Student: The target is DNA polymerase-3 subunit chi from Hyphomicrobiales, possibly one domain of it: MTEVLFYQMTSQPLEKALPALLEKCLERKWKVVVQAAAPERIAALDDALWTYSDDSFLPHAADGDGAEETIWLTTTELNPNGAHVRVLVDGAQPPDLASYARALILFDGHDPEALDATRAQWRTLKSAGHEVTYWRQAEDGRWKREA

The starting design is a 94-residue minibinder: MRKKAREVAEELIRRGVGALELENAYLEFRLNGKRLRAEFYEIDEDGESERVTIRSGWAPVDGMSDEELAEFILRKIIGFAKIYPEYREEILSQ

Structure prediction before any mutation:
């Protein structure tokens, strides 16, 4: 059983919302895998995670085998660094989540296709026995639980 | 701690590697041409063994002056202290 948190982005793009969540993971000393559906998104996130804030350090890598990385960015279903948290963005399909403490599913709240796909993922993961919660972004960027 | 960050940057420029040294750990920056990597090493109590507990990939730092690189290093050290509170006081006392 894994805690699955659905994060509906409304007031911020992924490049703003994701770093804040990753910082909280690192404060807990958790390793993370970030899964996207396309290599172009991985490359964009790799760059963005270096520069999202002036006073920031968010150790990550998108290359290599991922075994020793604190945060690994990938399009695969692999977990080579033994991550505690799996983050799924841009409609990436969740792999088997049983080995993770948490899964964070970030989706664009302004995209009707993303909303429909996320609703289907919610039903599937809840039926598989996972603990599922739903969070919507407030205008100031804070997350509020909706379900 | 600005002075310490400048020292790290100067060593990085001169030798390709510079580190913020702590009592039982160090935060290492490595420059490979125009790219920068950071790694955090923890030193075992006997002082003979090191292990990497945090690793980043390569940041593009091409085009930065020596002073811009020192400022970048300072900002990354501050950012590191924010997310690793057990080292925060030791880091900020540098």
């Amino acid at each position: 059983m894994t805690e699955v948190l659905f994060y509906q982005m409304t007031s911020q793009p992924l490049e703003k919302a994701l770093p804040a969540l990753l910082e909280k993971c690192l404060e807990r000393k958790w390793k993370v895998v970030v899964q996207a559906a396309a290599p172009e998104r991985i490359a964009a996130l790799d760059d963005a995670l270096w520069t999202y804030s002036d006073d920031s350090f968010l150790p990550h890598a998108a290359d290599g085998d991922g075994a020793e990385e604190t945060i690994w960015l990938t399009t695969t279903e692999l977990n080579p660094n033994g991550a505690h948290v799996r983050v799924l963005v841009d409609g990436a399909q969740p792999p088997d989540l049983a080995s993770y403490a948490r899964a964070l599913i970030l989706f664009d709240g302004h995209d009707p296709e993303a909303l429909d796909a996320t609703r289907a993922q919610w039903r599937t993961l809840k039926s598989a026995g996972h603990e599922v919660t739903y969070w919507r972004q407030a205008e100031d960027g804070r997350w509020k639980r909706e379900a | 701690m600005r002075k310490k960050a400048r020292e790290v940057a100067e060593e990085l420029i001169r030798r390709g590697v510079g580190a913020l040294e702590l009592e039982n750990a160090y935060l290492e920056f490595r420059l490979n041409g125009k790219r920068l990597r950071a790694e955090f090493y923890e030193i075992d109590e006997d002082g003979e063994s090191e292990r990497v507990t945090i690793r980043s990939g390569w940041a593009p730092v091409d085009g930065m002056s020596d002073e811009e690189l020192a400022e970048f290093i300072l900002r990354k050290i501050i950012g590191f202290a924010k997310i690793y509170p057990e080292y925060r006081e030791e880091i900020l006392s540098q």

Where do they meet?

Tutor: Around the target's Trp50 and the following loop, where Phe57 and Pro59 sit near several acidic residues. The binder's strand 4 forms a backbone hydrogen bond with target His60, while its helix 2 covers Phe57 and reaches Asp54 and Asp55. All structures and outcomes here are computed rather than measured, with each effect drawn from comparing predicted interfaces.

Student: Good or bad for binding: I83W?

Tutor: Good, by prediction, so it becomes the current lead. In binder helix 2, Ile83 touches target Leu26 and Phe57. Trp83 keeps both, reaches Glu23 and Glu27, and hydrogen-bonds to the Phe57 backbone. The indole probably helps by offering a broad surface and a hydrogen-bond donor together.

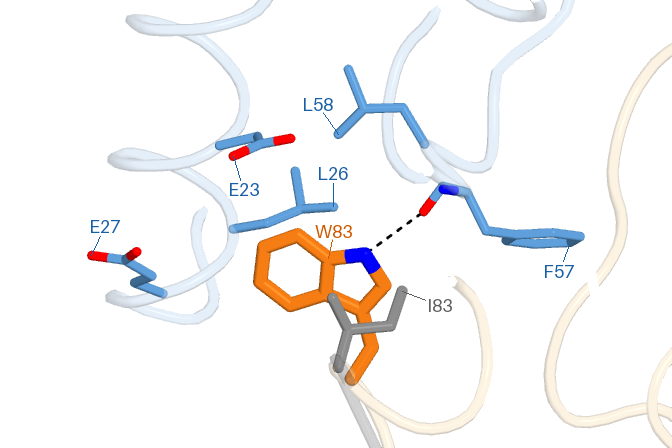
I83W near target Glu23, Leu26, Glu27 and Phe57, with the old binder laid onto the new pose, the old side chain gray, the new one orange and target residues blue. Throughout, dashed lines are the polar contacts of just the one model drawn; only those that persist from model to model count as bonds in the text.

Student: Is binding diminished in the A38E+R55H+F80L mutant?

Tutor: Yes, predicted binding is greatly diminished. Binder Ala38 in strand 3 and Phe80 in helix 2 both rest against target Phe57, while Arg55 in strand 4 only grazes the target. The mutant cannot be placed reliably, so its contacts are unknown. A charge beside Phe57 could be costly, but no substitution is tested alone.

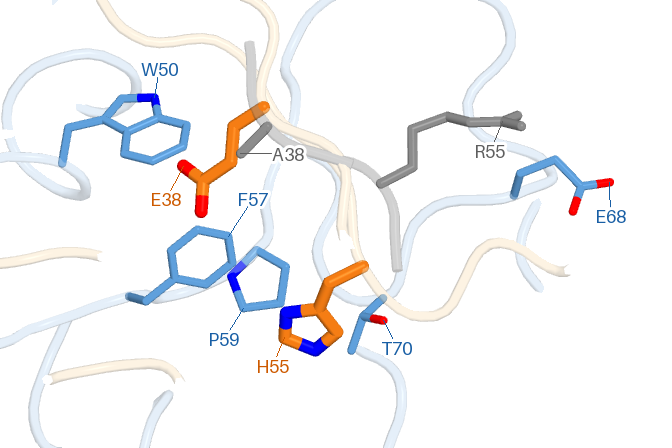
R55H and A38E laid onto the earlier pose, near target Trp50, Phe57, Pro59 and Glu68.

Student: Claim: G57N+A59I+K76I binds better than the current lead. Agree or disagree?

Tutor: Disagree; it is predicted to bind far worse, with no dependable pose. In the lead, Gly57 in strand 4 pairs with the target's His60 backbone, loop residue Ala59 touches target Trp50, and Lys76 in helix 2 hydrogen-bonds to target Trp50 and Ser56. Isoleucine cannot replace those lysine bonds, and the other two substitutions may add crowding.

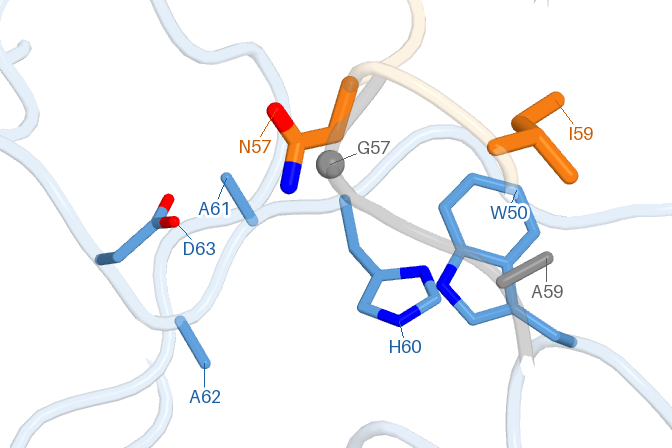
G57N and A59I near target Trp50, His60, Ala61 and Asp63.

Student: Is R35K+R51Y+W58P good or bad for binding?

Tutor: Good, as modelled, and all three carry forward. In strand 3, Lys35 loses the salt bridge Arg35 makes with target Asp47. In strand 4, position 51 has no stable contact either way, and Pro58 keeps a backbone bond to target Trp50. The benefit may be indirect, since binder Arg37 now pairs with target Asp63, and binder Ser56 engages target Pro59 and His60.

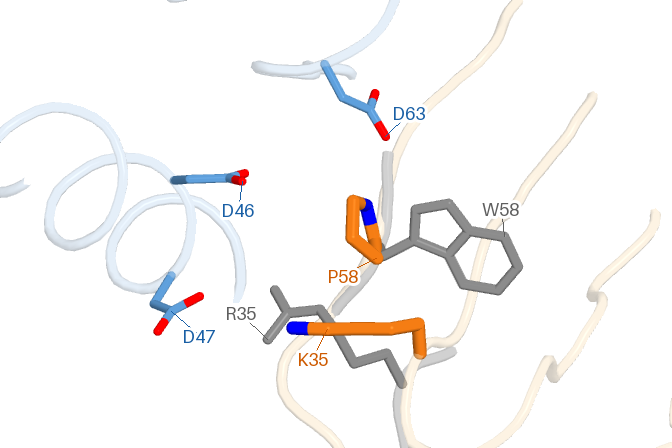
W58P and R35K with target Asp46, Asp47 and Asp63.

Student: Does A38L+A59V+F72L+W83H diminish binding?

Tutor: Yes, severely in the prediction, which finds no convincing arrangement. In the lead, Ala38 meets target Phe57, Ala59 and helix 2's Phe72 meet target Trp50, and Trp83 lies against target Glu23, Leu26 and Glu27. Enlarging the small residues while shrinking the aromatic ones may spoil the fit, though the blame cannot be divided.

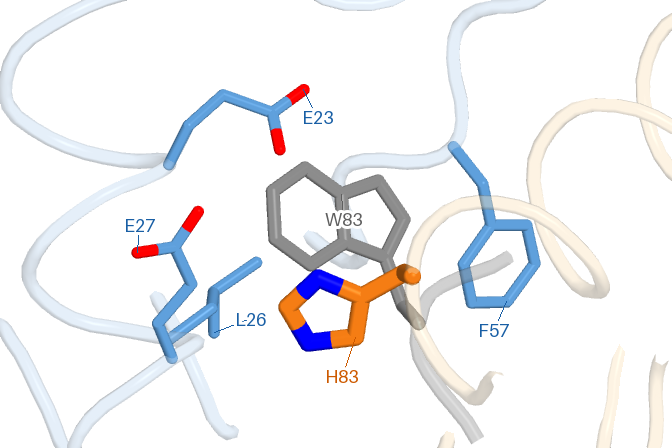
W83H near target Glu23, Leu26, Glu27 and Phe57.

Student: Suppose I claim R55A improves on the current lead. Do you agree?

Tutor: I disagree; it is expected to bind worse. Binder Arg55 gives up a salt bridge with target Glu68, and the pose shifts so that Ala55 sits against target Trp50 and Phe57. Binder Leu36 gains Trp50 and Tyr51 bonds to target Glu69, but binder Ile54 and Ser56 both leave target Pro59. The gains apparently fail to cover the losses.

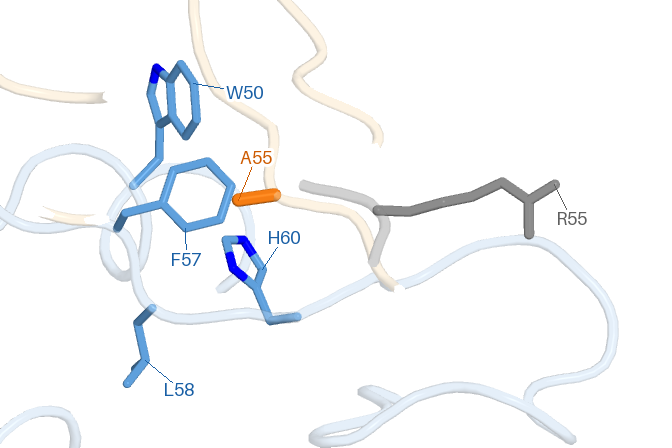
R55A near target Trp50, Phe57, Leu58 and His60, with the old binder laid onto the new pose.

Student: Good or bad: I54K+R55A?

Tutor: Good for predicted binding, and this pair becomes the current lead. The pose shifts again, with Ala55 against target Trp50 and Phe57. Where Ile54 in strand 4 touches target Pro59, Lys54 instead pairs backbones with His60, lies against Ala61 and forms a salt bridge with Asp63. Since R55A alone does worse, I54K makes the difference in this background, plausibly by anchoring the shifted strand.

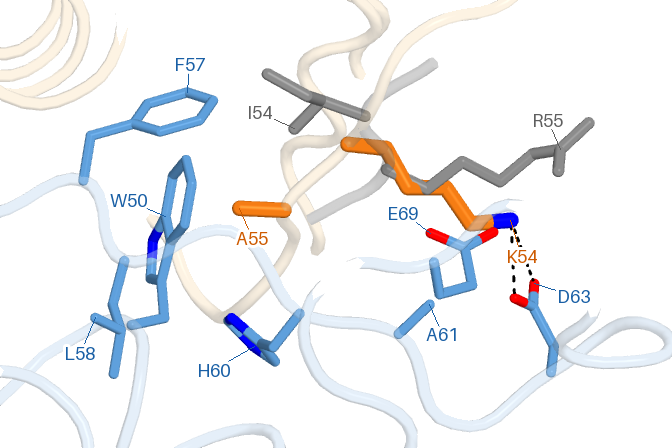
I54K+R55A near target Trp50, Phe57, His60, Ala61 and Asp63, with the old binder laid onto the new pose.

Student: Is binding diminished with V52A+G57L?

Tutor: Yes, the modelled loss is large. Both sit in strand 4, and position 52 only brushes target Glu68 either way. Leu57 presses on target Trp50, which glycine hardly reaches, but binder Leu36 loses Trp50 and Lys54 loses target Ala61. The added bulk may displace its neighbours.

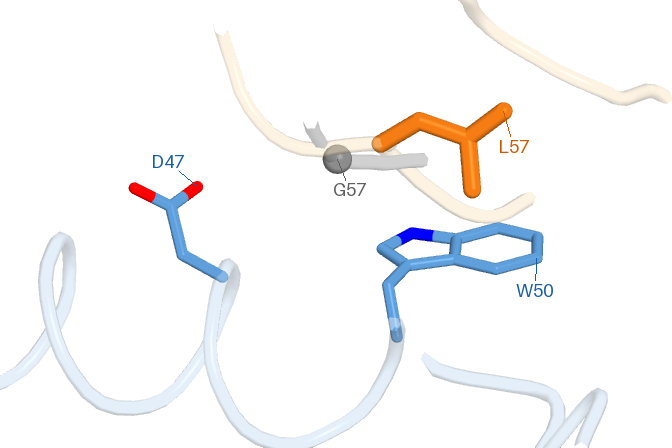
G57L beside target Asp47 and Trp50.

Student: Claim: K35R+K54A+R75K+G79A is a better binder. Agree?

Tutor: Disagree; its predicted binding is much worse. Arg35 keeps the salt bridge to target Asp47. In helix 2, Lys75 stays against target Asp54 and Asp55, and Ala79 makes fuller contact with target Ser56 and Phe57. Ala54 retains its backbone bond but loses target Ala61 and Asp63, making it a likely culprit, although crowding by Ala79 is also possible.

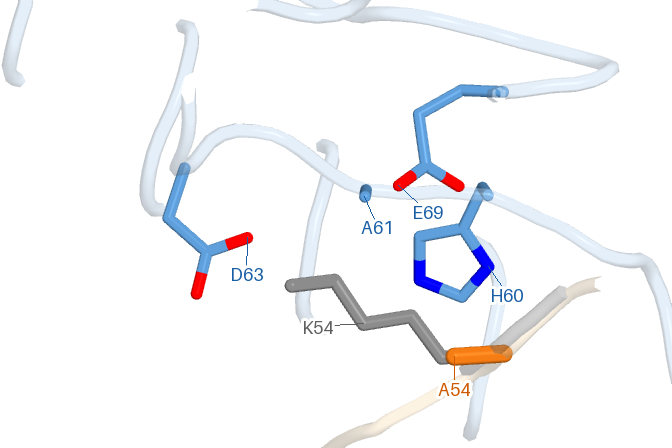
K54A near target His60, Ala61, Asp63 and Glu69.

Student: Is K3E good or bad for binding?

Tutor: Neither, according to the prediction, so the lead stays. This helix 1 position has no lasting contact with the target as lysine or glutamate, which probably explains why reversing its charge matters so little.

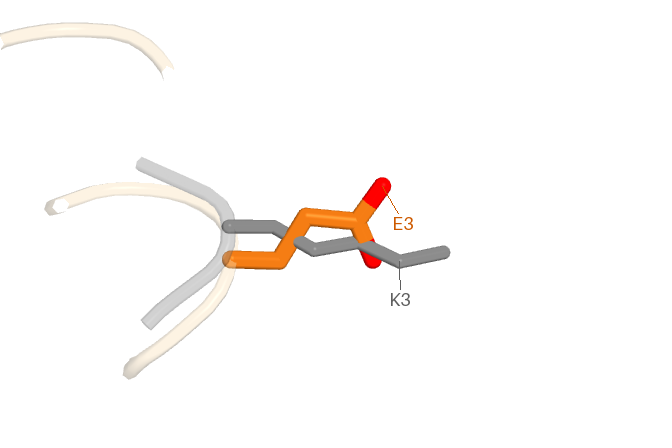
K3E, with no target residue close enough to draw.

Student: Does R75K alone diminish binding?

Tutor: No, predicted binding is about the same, and it is not adopted. Like arginine, binder Lys75 lies against target Asp54 and Asp55. It adds a salt bridge to Asp54, yet either positive side chain seems to serve.

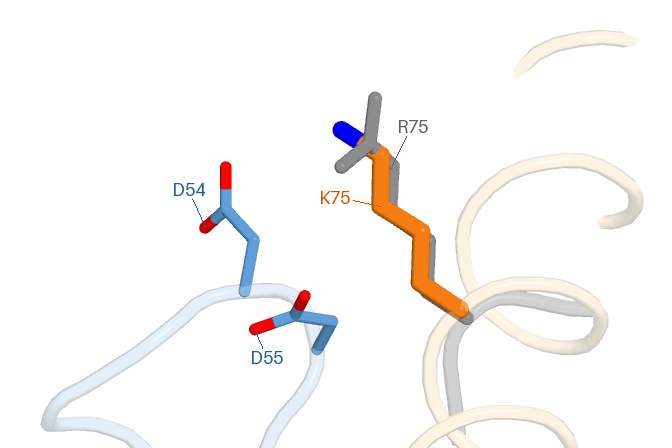
R75K beside target Asp54 and Asp55.

Student: Agree or disagree: Y51L+K76S beats the current lead?

Tutor: Disagree; it is computed to bind far worse. Binder Tyr51 contacts target Glu68 and hydrogen-bonds to Glu69, whereas leucine only skims Glu68. Binder Lys76 donates hydrogen bonds to the target backbone at Trp50 and Ser56, which serine seems too short to reach. Binder Lys54 also trades target Asp63 for Glu69. Either substitution could be responsible.

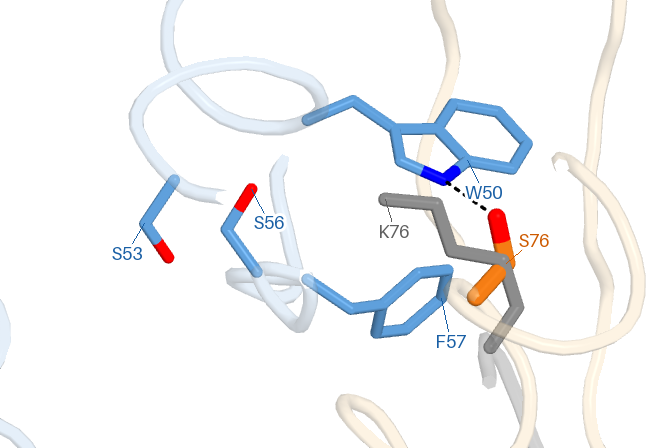
K76S near target Trp50, Ser53, Ser56 and Phe57.

Student: Good or bad for binding: S56R+F80Y?

Tutor: Very bad, as predicted. Binder Tyr80 still meets target Phe57, and Arg56 in strand 4 makes backbone bonds to target Trp50 and His60. Elsewhere, binder Arg37 loses target Asp63, Pro58 loses its bond to Trp50, and Arg75 leaves target Asp55. The local contacts don't explain the drop, so a wider disturbance may.

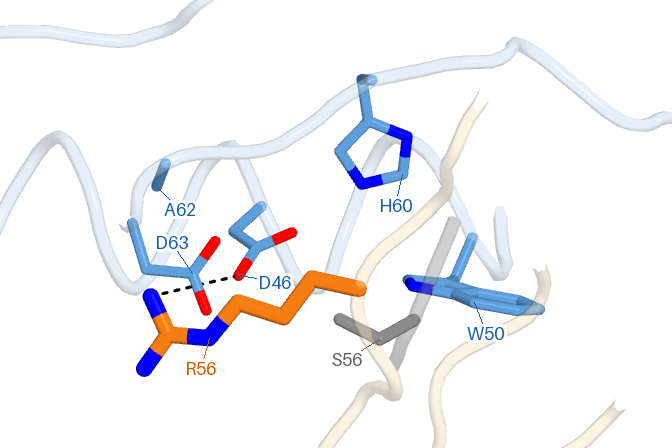
S56R near target Asp46, Trp50, His60 and Asp63.

Student: Is binding diminished in the F72Y mutant?

Tutor: No; it is predicted to be enhanced, and this becomes the current lead. Binder Phe72 rests against target Trp50, whereas Tyr72 hydrogen-bonds to it. The added hydroxyl appears to supply a useful polar contact, even though binder Pro58 no longer leans on Trp50.

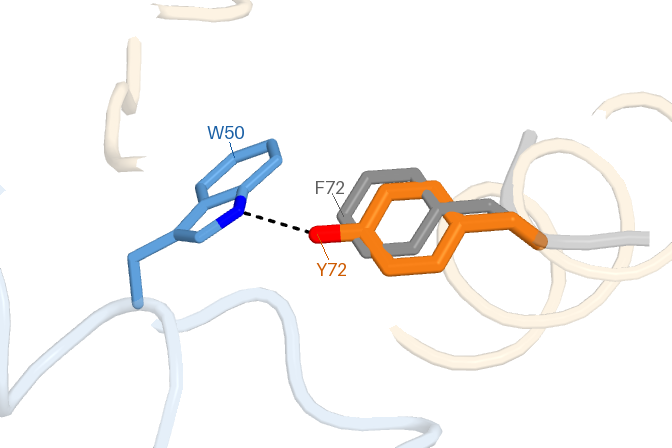
F72Y beside target Trp50.

Student: Claim: V8I+L31V+R75K+R88L binds better than the current lead. Agree or disagree?

Tutor: Agree, modelled binding improves, and all four are kept. Binder positions 8 in helix 1, 31 in strand 2 and 88 in helix 3 have no stable target contact before or after. Lys75 adds its salt bridge to target Asp54, while binder Ala38 gains target Trp50 and binder Ser56 bonds to target Asp46. R75K alone is neutral in the earlier lead, so subtle changes within the binder may contribute, but the contacts don't settle it.

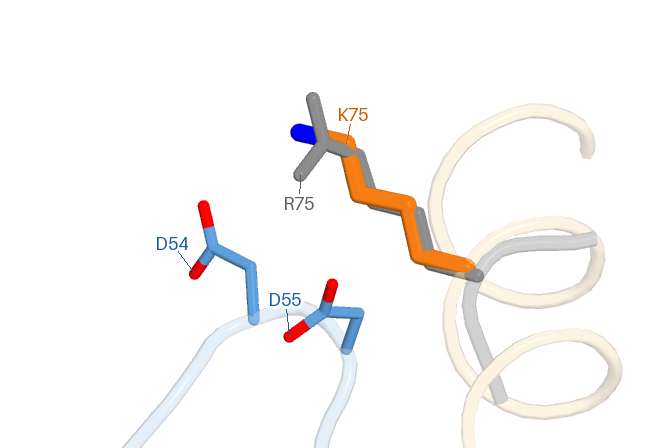
R75K with target Asp54 and Asp55.

Student: Is A55G+K75L+F80V good or bad?

Tutor: Bad, with a large predicted loss of binding. Without alanine's methyl group, binder Gly55 scarcely reaches target Trp50 and Phe57. Leu75 stays against target Asp54 and Asp55 but cannot form a salt bridge, and Val80 meets Phe57 with a smaller side chain. Each could contribute.

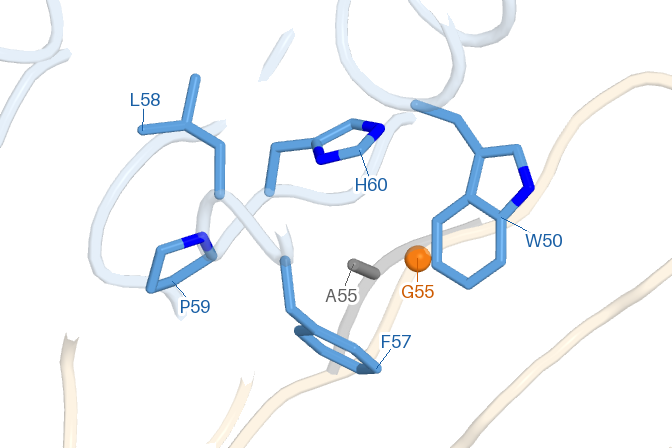
A55G near target Trp50, Phe57, Pro59 and His60.

Student: Which design comes out best overall?

Tutor: The one carrying V8I+L31V+R35K+R51Y+I54K+R55A+W58P+F72Y+R75K+I83W+R88L. It is predicted to bind far better than the start, with a confidently modelled interface.

Its sequence is: MRKKAREIAEELIRRGVGALELENAYLEFRVNGKKLRAEFYEIDEDGESEYVTKASGPAPVDGMSDEELAEYILKKIIGFAKWYPEYLEEILSQ

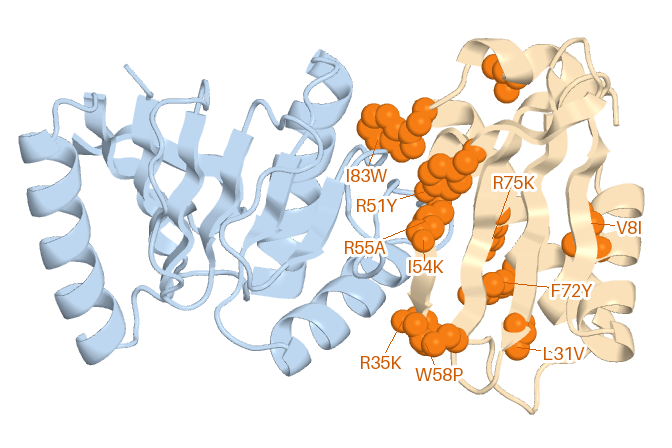
The whole final complex, with the target pale blue, the binder pale orange and side chains that differ from the start as orange spheres.

Student: What does this target want from a binder?

Tutor: The predictions favor close nonpolar cover for target Trp50 and Phe57, supplied by binder Leu36, Phe80 and small alanines at 38 and 55. They also favor aromatics that can hydrogen-bond: Tyr72 to target Trp50, and Trp83 to the Phe57 backbone while it spans the helix around target Leu26.

Around that centre, they favor positive side chains facing the target's acids: binder Lys35 toward Asp46 and Asp47, Arg37 and Lys54 toward Asp63, and lysine or arginine at 75 toward Asp54. Binder Lys76 holds the target's backbone, Tyr51 bonds to target Glu69, and strand 4 pairs with target His60.

They disfavor Ala55 without Lys54 beside it. Other warnings come from combined substitutions and are less certain: avoid bulk at binder positions 38, 56 and 57, glycine at 55, and replacing Lys76, Phe80 or Trp83.